# Side chains at the interface of a minibinder and a LuxR-related regulator

The target is a LuxR C-terminal-related transcriptional regulator from Henriciella, possibly a single domain of it.

Target sequence: MIKQNDAGVLACENRSRLGRFQFLPSRTLSAGDFGLSAREAETLTFILQEIPLRDIAARMGVSMHTVDTFKRRLFEKLGVSTLAGAAAVAAAHLCGVTLQPAEEAEAA

Starting minibinder: QLNGNFGLLSPKDVRKIRRALQRMRRAGRHSEREYERIAMSILSRAKTPRLKELAKALVILMARGNFEGMDDILDEMERELQ

This is the structural model for those sequences.
């Protein structure tokens, strides 16, 4: 069960910065992103929250075998082979990347 | 910057990036500036939609220090460039 917040952007809530690059939440994960089914997208949402796979199964009301099937399918659709890779590709999709403006834009 | 040949990534470039990241991991010391420089290079040189997506994913992993996921993304970039 996911705790709701007012923003509704929990799936991409974490800001990431690397120097002047900022990764800001821009959308939530939905069915159809990357060609994912609704259950695959739900599984990926939990993976983004670093919830262990067995706890994902409990939360979704399905067997571990079923979650593993969802995981394999979403990995294939994302083009990755690890949980960390899946999380990164999903985050890249869900977050806008911006280059923080140089001093020029803030000259005033 | 003024060199005229850097619009495109190649498998060789991906290999150089991998080695640079591995050196930074082994040293246990790295600056955000070094990661930013690598990020600027790959984001500007990734020209296809798929490569742009992978470049963003790599930069996010660099920001989080996740080297296992970096190999996953770098492998996929090499496959895309073949």

All structures and binding effects described here are computed estimates, and only experiments could confirm them.

## Binder helices 2, 3 and 4

Step 1 puts valine in place of the binder's Ala39, in helix 2, and the variant ranks lower than the starting design. Neither has a reliable predicted placement on the target, so there are no contacts to compare. Valine's branched side chain suits helices less than alanine's, which may contribute.

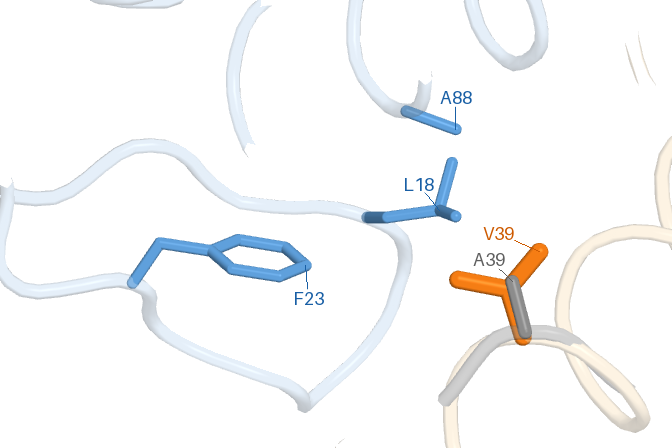
Valine in place of Ala39 near target Leu18, Phe23 and Ala88, with the old binder overlaid on the new pose (old side chain gray, new orange, target residues blue). Here and below, any dashes link polar atoms that lie close in one sampled model; the description keeps to bonds found in a majority of the models.

Step 2 combines lysine in place of Arg50 and asparagine in place of Ile60, both in helix 3, with glutamate in place of loop residue Asn66. The predicted effect is negative. Position 60 loses hydrophobic surface and the loop gains a charge, but with the docking still uncertain, no cause can be assigned.

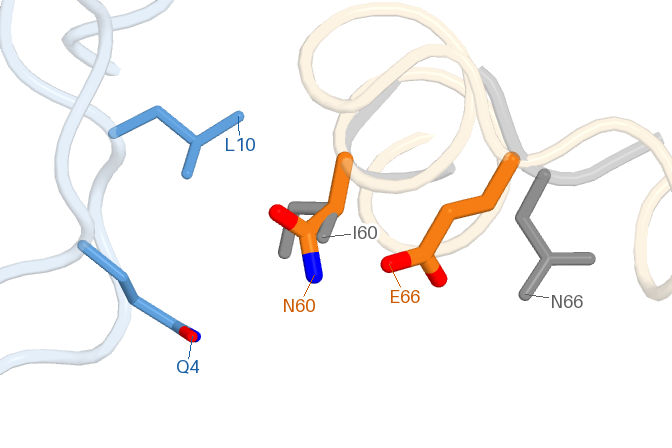
Asparagine in place of Ile60 and glutamate in place of Asn66 near target Gln4 and Leu10, with the old binder overlaid on the new pose.

Step 3 brings leucine in place of Glu32 in helix 2, plus asparagine in place of Asp72 and aspartate in place of Glu76 in helix 4. Predicted affinity decreases. The binder sheds negative charge, yet has no dependable contacts to show whether that matters.

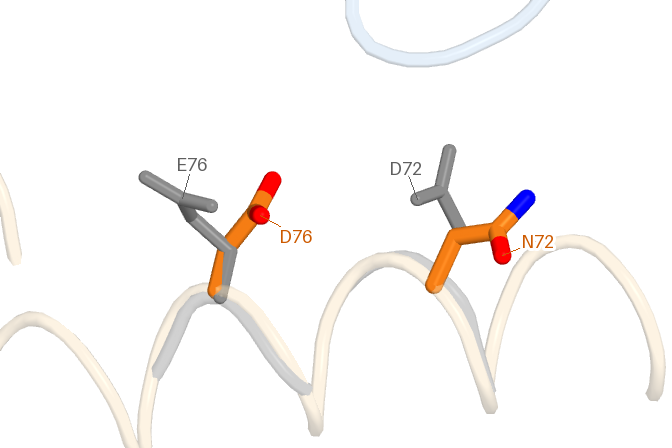
Asparagine in place of Asp72 and aspartate in place of Glu76, with the old binder overlaid on the new pose and no target residue close enough to draw.

In step 4, isoleucine in place of Ala39, leucine in place of Glu53 (helix 3) and threonine in place of Glu68 (helix 4) leave the ranking about level. This more hydrophobic binder still finds no settled orientation. The individual effects could be small or could cancel, and the starting design remains the running best.

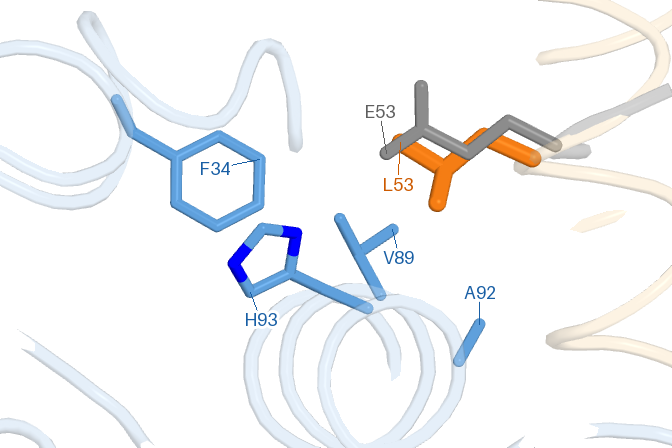
Leucine in place of Glu53, with target Phe34, Val89, Ala92 and His93.

## Helix 3 and its flanking helices

Step 5 tests threonine in place of Ile60 alone and gives a predicted loss. No trustworthy interface accounts for it. Both threonine here and asparagine in step 2 are smaller and more polar than isoleucine, which tentatively suggests that this position prefers a hydrophobic side chain.

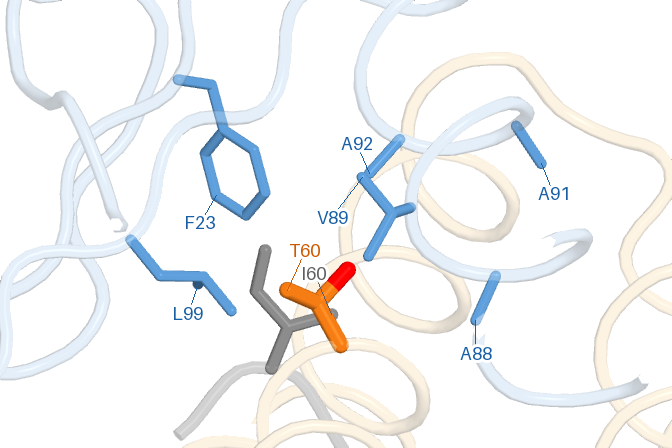
Threonine in place of Ile60, with target Phe23, Ala88, Val89, Ala91, Ala92 and Leu99.

With leucine in place of Ala57, in helix 3, the step 6 variant ranks lower. Leucine forms helices readily, so its bulk is a likelier concern than its backbone preference, although the placement is too uncertain to reveal a clash.

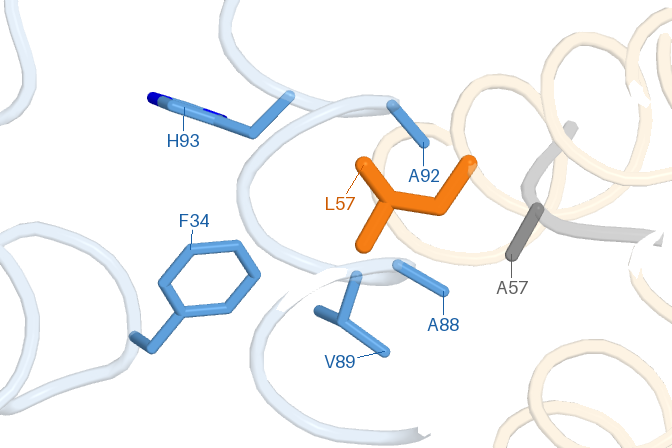
Leucine in place of Ala57, with target Phe34, Ala88, Val89, Ala92 and His93.

Step 7 introduces histidine in place of Leu43 in helix 2, with valine in place of Glu68 and glutamine in place of Glu76. The result is a predicted loss. Helix 2 trades a hydrocarbon side chain for a polar ring while helix 4 loses charge; no reliable contacts separate these effects.

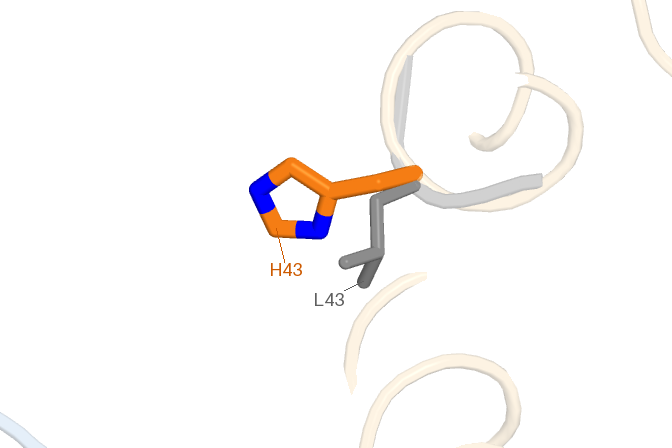
Histidine in place of Leu43, with the old binder overlaid on the new pose and no target residue within drawing range.

Step 8 stays within helix 3, with methionine in place of Lys56, aspartate in place of Ala63 and tyrosine in place of Arg64. Predicted affinity decreases. All three shift the helix toward negative charge, but the unresolved binding mode leaves the outcome unexplained.

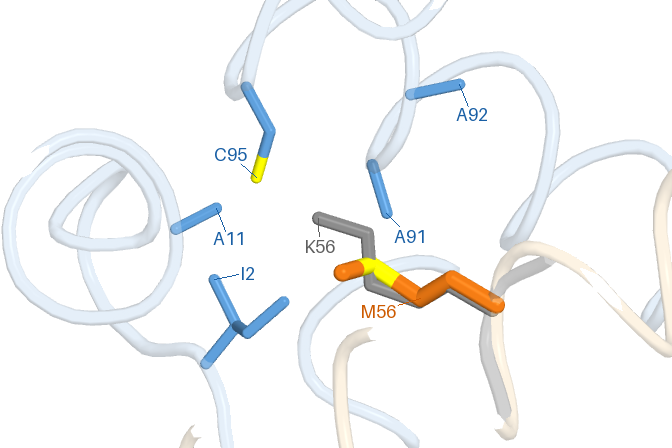
Methionine in place of Lys56 near target Ile2, Ala11, Ala91, Ala92 and Cys95, with the old binder overlaid on the new pose.

For step 9, valine in place of Ala57, the predicted effect is negative. Again there are no firm contacts. Valine and leucine differ in shape but are both larger than alanine, so limited room is a reasonable inference.

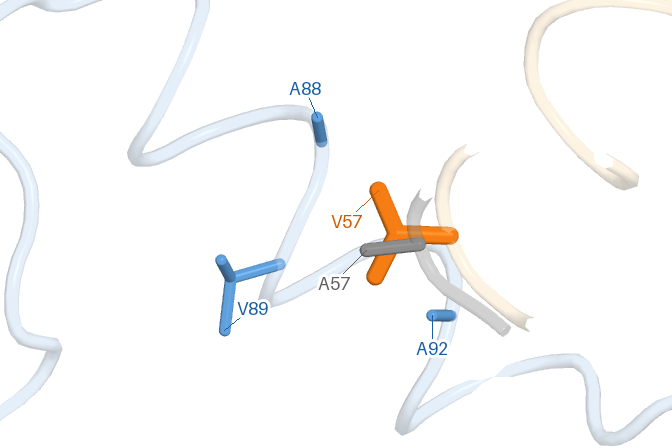
Valine in place of Ala57, with target Ala88, Val89 and Ala92.

Step 10 uses glutamate in place of Ala57, glutamine in place of Arg64 and, in helix 4, glutamate in place of Gly69. It ranks lower. The result fits a preference for a small residue at 57, though the accompanying charge changes and the doubtful docking prevent any firm conclusion.

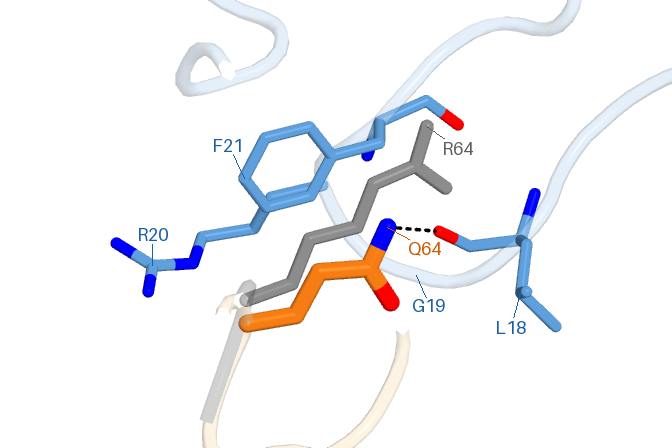
Glutamine in place of Arg64 near target Leu18, Gly19, Arg20 and Phe21, with the old binder overlaid on the new pose.

Tryptophan in place of Arg50, glutamate in place of Asp72 and tyrosine in place of Glu76 make up step 11, a predicted loss. Aromatic rings can bury much surface when they meet a matching hollow, but no convincing interface emerges here.

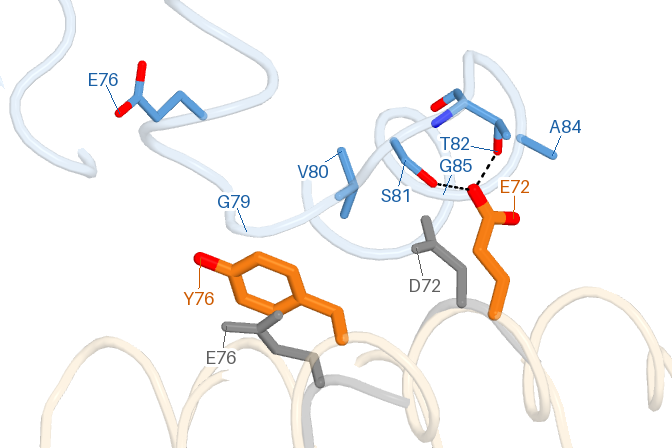
Glutamate in place of binder Asp72 and tyrosine in place of binder Glu76, with target Glu76, Gly79, Val80, Ser81, Thr82, Ala84 and Gly85.

Step 12 has glutamine in place of Leu43, lysine in place of Ala57 and methionine in place of Asp72, and predicted affinity decreases. Contacts again offer no explanation. Every enlargement of position 57, whether hydrophobic, acidic or basic, has accompanied a loss, and the starting design is still the running best.

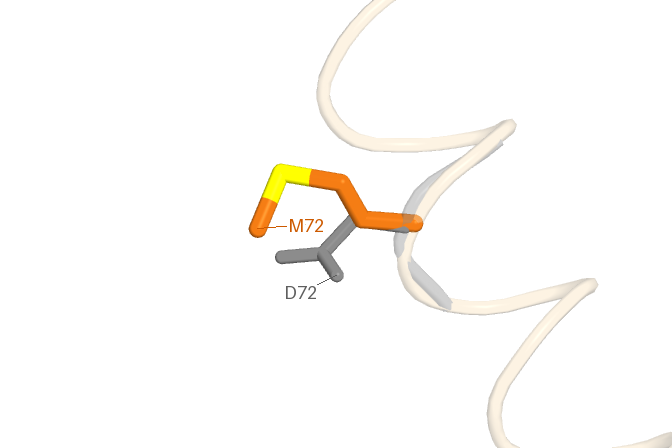
Methionine in place of Asp72, with the old binder overlaid on the new pose and no target residue near enough to show.

## The target's strands and its 79–82 loop

Step 13 places leucine in place of Tyr35 and valine in place of Ile42, both in helix 2, with glutamine in place of Glu76. The predicted gain is large, and all three substitutions carry forward into the new running best.

The binder now adopts a well-defined position. Leu35 rests against the target's strand residue Leu18, a natural hydrophobic pairing, while Gln76 lies along Gly79 and Val80 of a target loop. Val42 makes no consistent contact, so any effect it has is probably indirect. No single substitution can take the credit: Gln76, for instance, also appears in the lower-ranking combination of step 7.

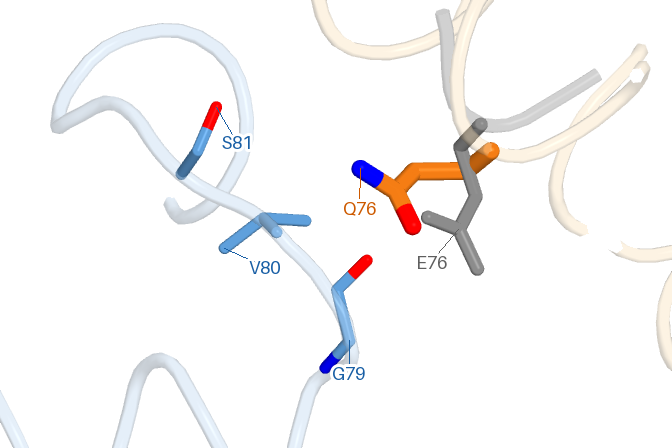
Glutamine in place of Glu76, with target Gly79, Val80 and Ser81.

Step 14 tries arginine in place of Glu32, phenylalanine in place of Ala39 and tyrosine in place of Arg50. Predicted affinity decreases sharply, and the defined placement disappears.

In the running best, Glu32 touches target Gly19 and hydrogen-bonds to its backbone, Ala39 sits against target Phe21, and Arg50 hydrogen-bonds to the backbone of target Leu78 and Gly79. Arginine reverses the charge at 32, phenylalanine may crowd Phe21, and tyrosine lacks arginine's multiple hydrogen-bond donors. Any of these could be responsible.

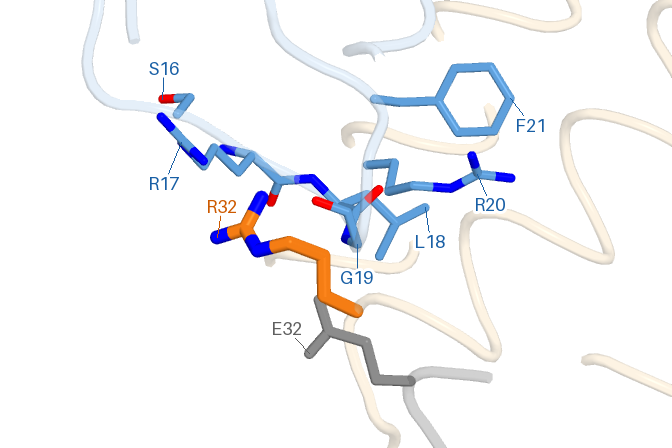
Arginine in place of Glu32 near target Ser16, Arg17, Leu18, Gly19, Arg20 and Phe21, with the variant overlaid on the earlier design's pose.

With glycine in place of Lys56, step 15 ranks far lower. Lys56 hydrogen-bonds to the backbone of target Ala92 and Cys95 and lies against Ala92 and Val97, whereas glycine only grazes Ala92. Lysine appears to do two jobs, packing with its hydrocarbon stem and bonding with its amino tip. Glycine does neither and may also loosen helix 3.

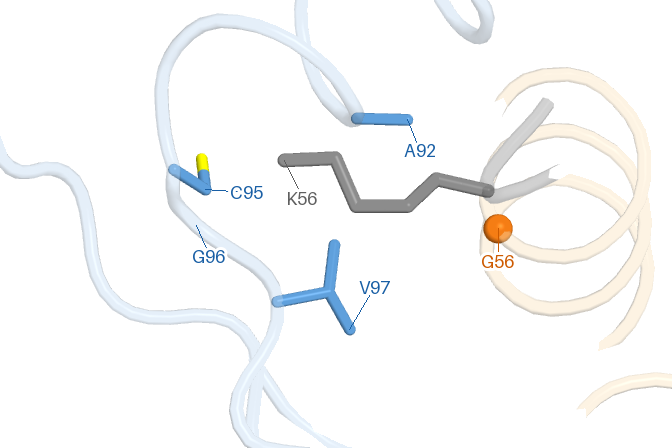
Glycine in place of Lys56, with target Ala92, Cys95, Gly96 and Val97.

Step 16 joins tryptophan in place of Ala39, threonine in place of Glu53 and serine in place of Asp72. The predicted effect is strongly negative, and the docking becomes uncertain again.

Asp72 nestles against target Val80, Ser81 and Thr82, hydrogen-bonding to both backbone and side chains of the last two. A carboxylate suits such a cluster of donors, and the shorter, neutral serine is unlikely to match it. Tryptophan may also be too large beside target Phe21. Glu53 has only glancing contacts to lose, but the three effects are not isolated.

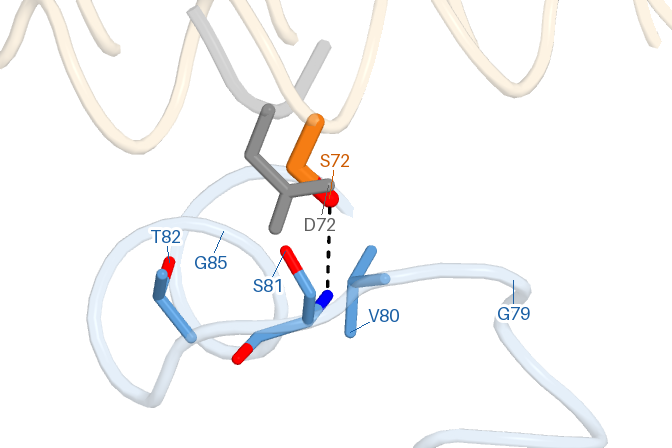
Serine in place of Asp72, with target Gly79, Val80, Ser81, Thr82 and Gly85.

## The target's hydrophobic face

Step 17 sets methionine in place of Glu32, phenylalanine in place of Met40 (helix 2) and tyrosine in place of Leu61 (helix 3). A large predicted loss follows, with no reliable placement left.

In the running best, Met40 fits against target Phe21 and Leu99, and Leu61 against target Ala84 and Ala88. Rigid rings may fit these surfaces less well than the adaptable side chains they replace. Methionine also cannot be expected to keep Glu32's hydrogen bond to target Gly19, so the cause remains open.

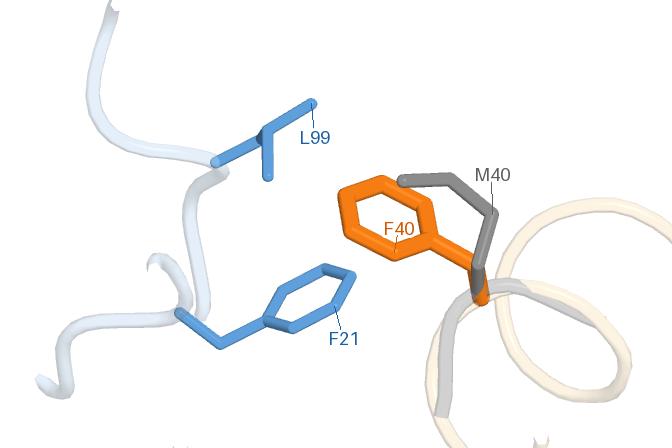
Phenylalanine in place of Met40 near target Phe21 and Leu99, with the variant overlaid on the earlier design's pose.

In step 18, leucine takes the place of Glu53, and predicted affinity increases. This variant becomes the running best.

Glutamate only brushes target Phe34, Val89, Ala92 and His93, while leucine packs against them all. The patch is largely nonpolar, so leucine probably helps by covering it without the cost of burying a charge. The same substitution is part of step 4, where nothing improves, but that design carries other changes and has no settled placement. A substitution's value can depend on its background.

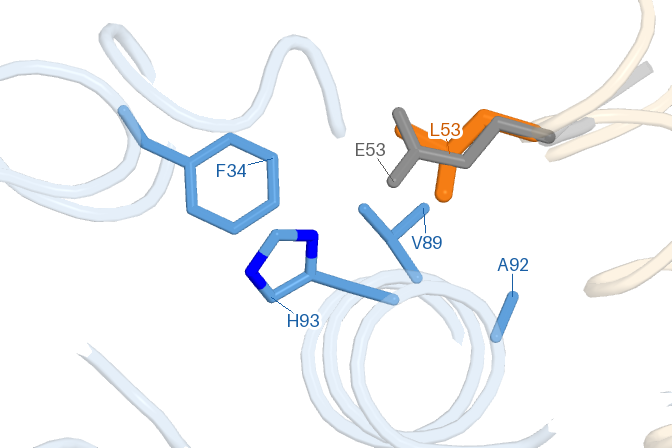
Leucine in place of Glu53, with target Phe34, Val89, Ala92 and His93.

Step 19 puts proline in place of Leu43, and the design ranks far lower. Leu43 packs against target Phe21 and Val97, but proline keeps no lasting contact. Further along the helix, Glu32 loses its hydrogen bond and packing with target Gly19, and Glu36 loses its hydrogen bond to the backbone of target Arg20. Proline lacks the amide hydrogen that a helix needs, so distortion of helix 2 plausibly adds to the lost hydrophobic contact.

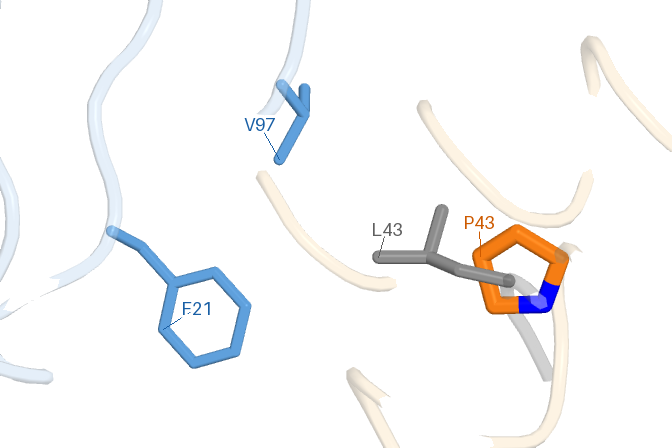
Proline in place of Leu43, with target Phe21 and Val97.

## The whole interface

The best design overall comes from step 18. It carries Leu35, Val42, Leu53 and Gln76, ranks far above the start, and has a confidently predicted interface.

Final minibinder: QLNGNFGLLSPKDVRKIRRALQRMRRAGRHSERELERIAMSVLSRAKTPRLKLLAKALVILMARGNFEGMDDILDQMERELQ

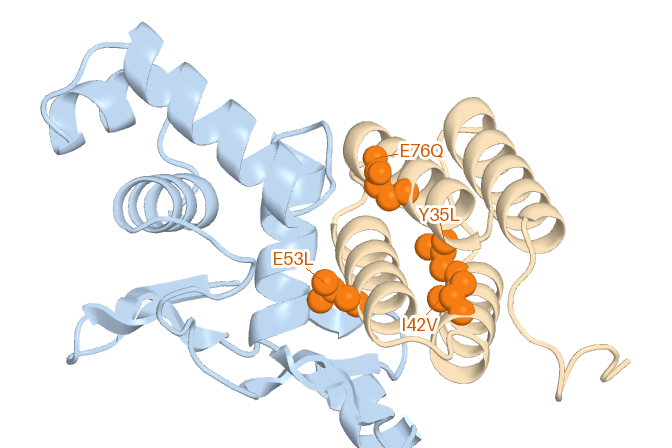
The final complex, with the target pale blue, the binder pale orange and side chains that differ from the start as orange spheres.

The predictions favor a hydrophobic centre built from binder helices 2 and 3. Leu35 and Met62 cover target Leu18, while Ala39, Met40 and Leu43 gather around target Phe21. Val59 and Ile60 meet target Phe23, and Leu53, Ala57, Ile60 and Leu61 line the target helix from Ala84 to His93. Positions 39 and 57 seem best kept small, and position 53 does better with leucine than with glutamate.

Around that centre, the modelled complex relies on polar side chains that often reach the target's backbone. Binder Glu32 and Glu36 engage target Gly19 and Arg20, with Glu36 also forming a salt bridge to Arg20. Binder Arg50 and Lys56 supply long hydrogen-bond donors, and Arg64 pairs with target Glu50. On helix 4, Asp72 supplies a carboxylate to target Ser81 and Thr82, flanked by packing from Glu68 and Gln76.

The predictions argue most directly against proline at 43, glycine at 56, larger residues at 57 and a polar residue at 60. Less certainly, because the evidence comes from combined substitutions, they also disfavor aromatic rings at 39, 40, 50 and 61 and the replacement of Glu32 or Asp72.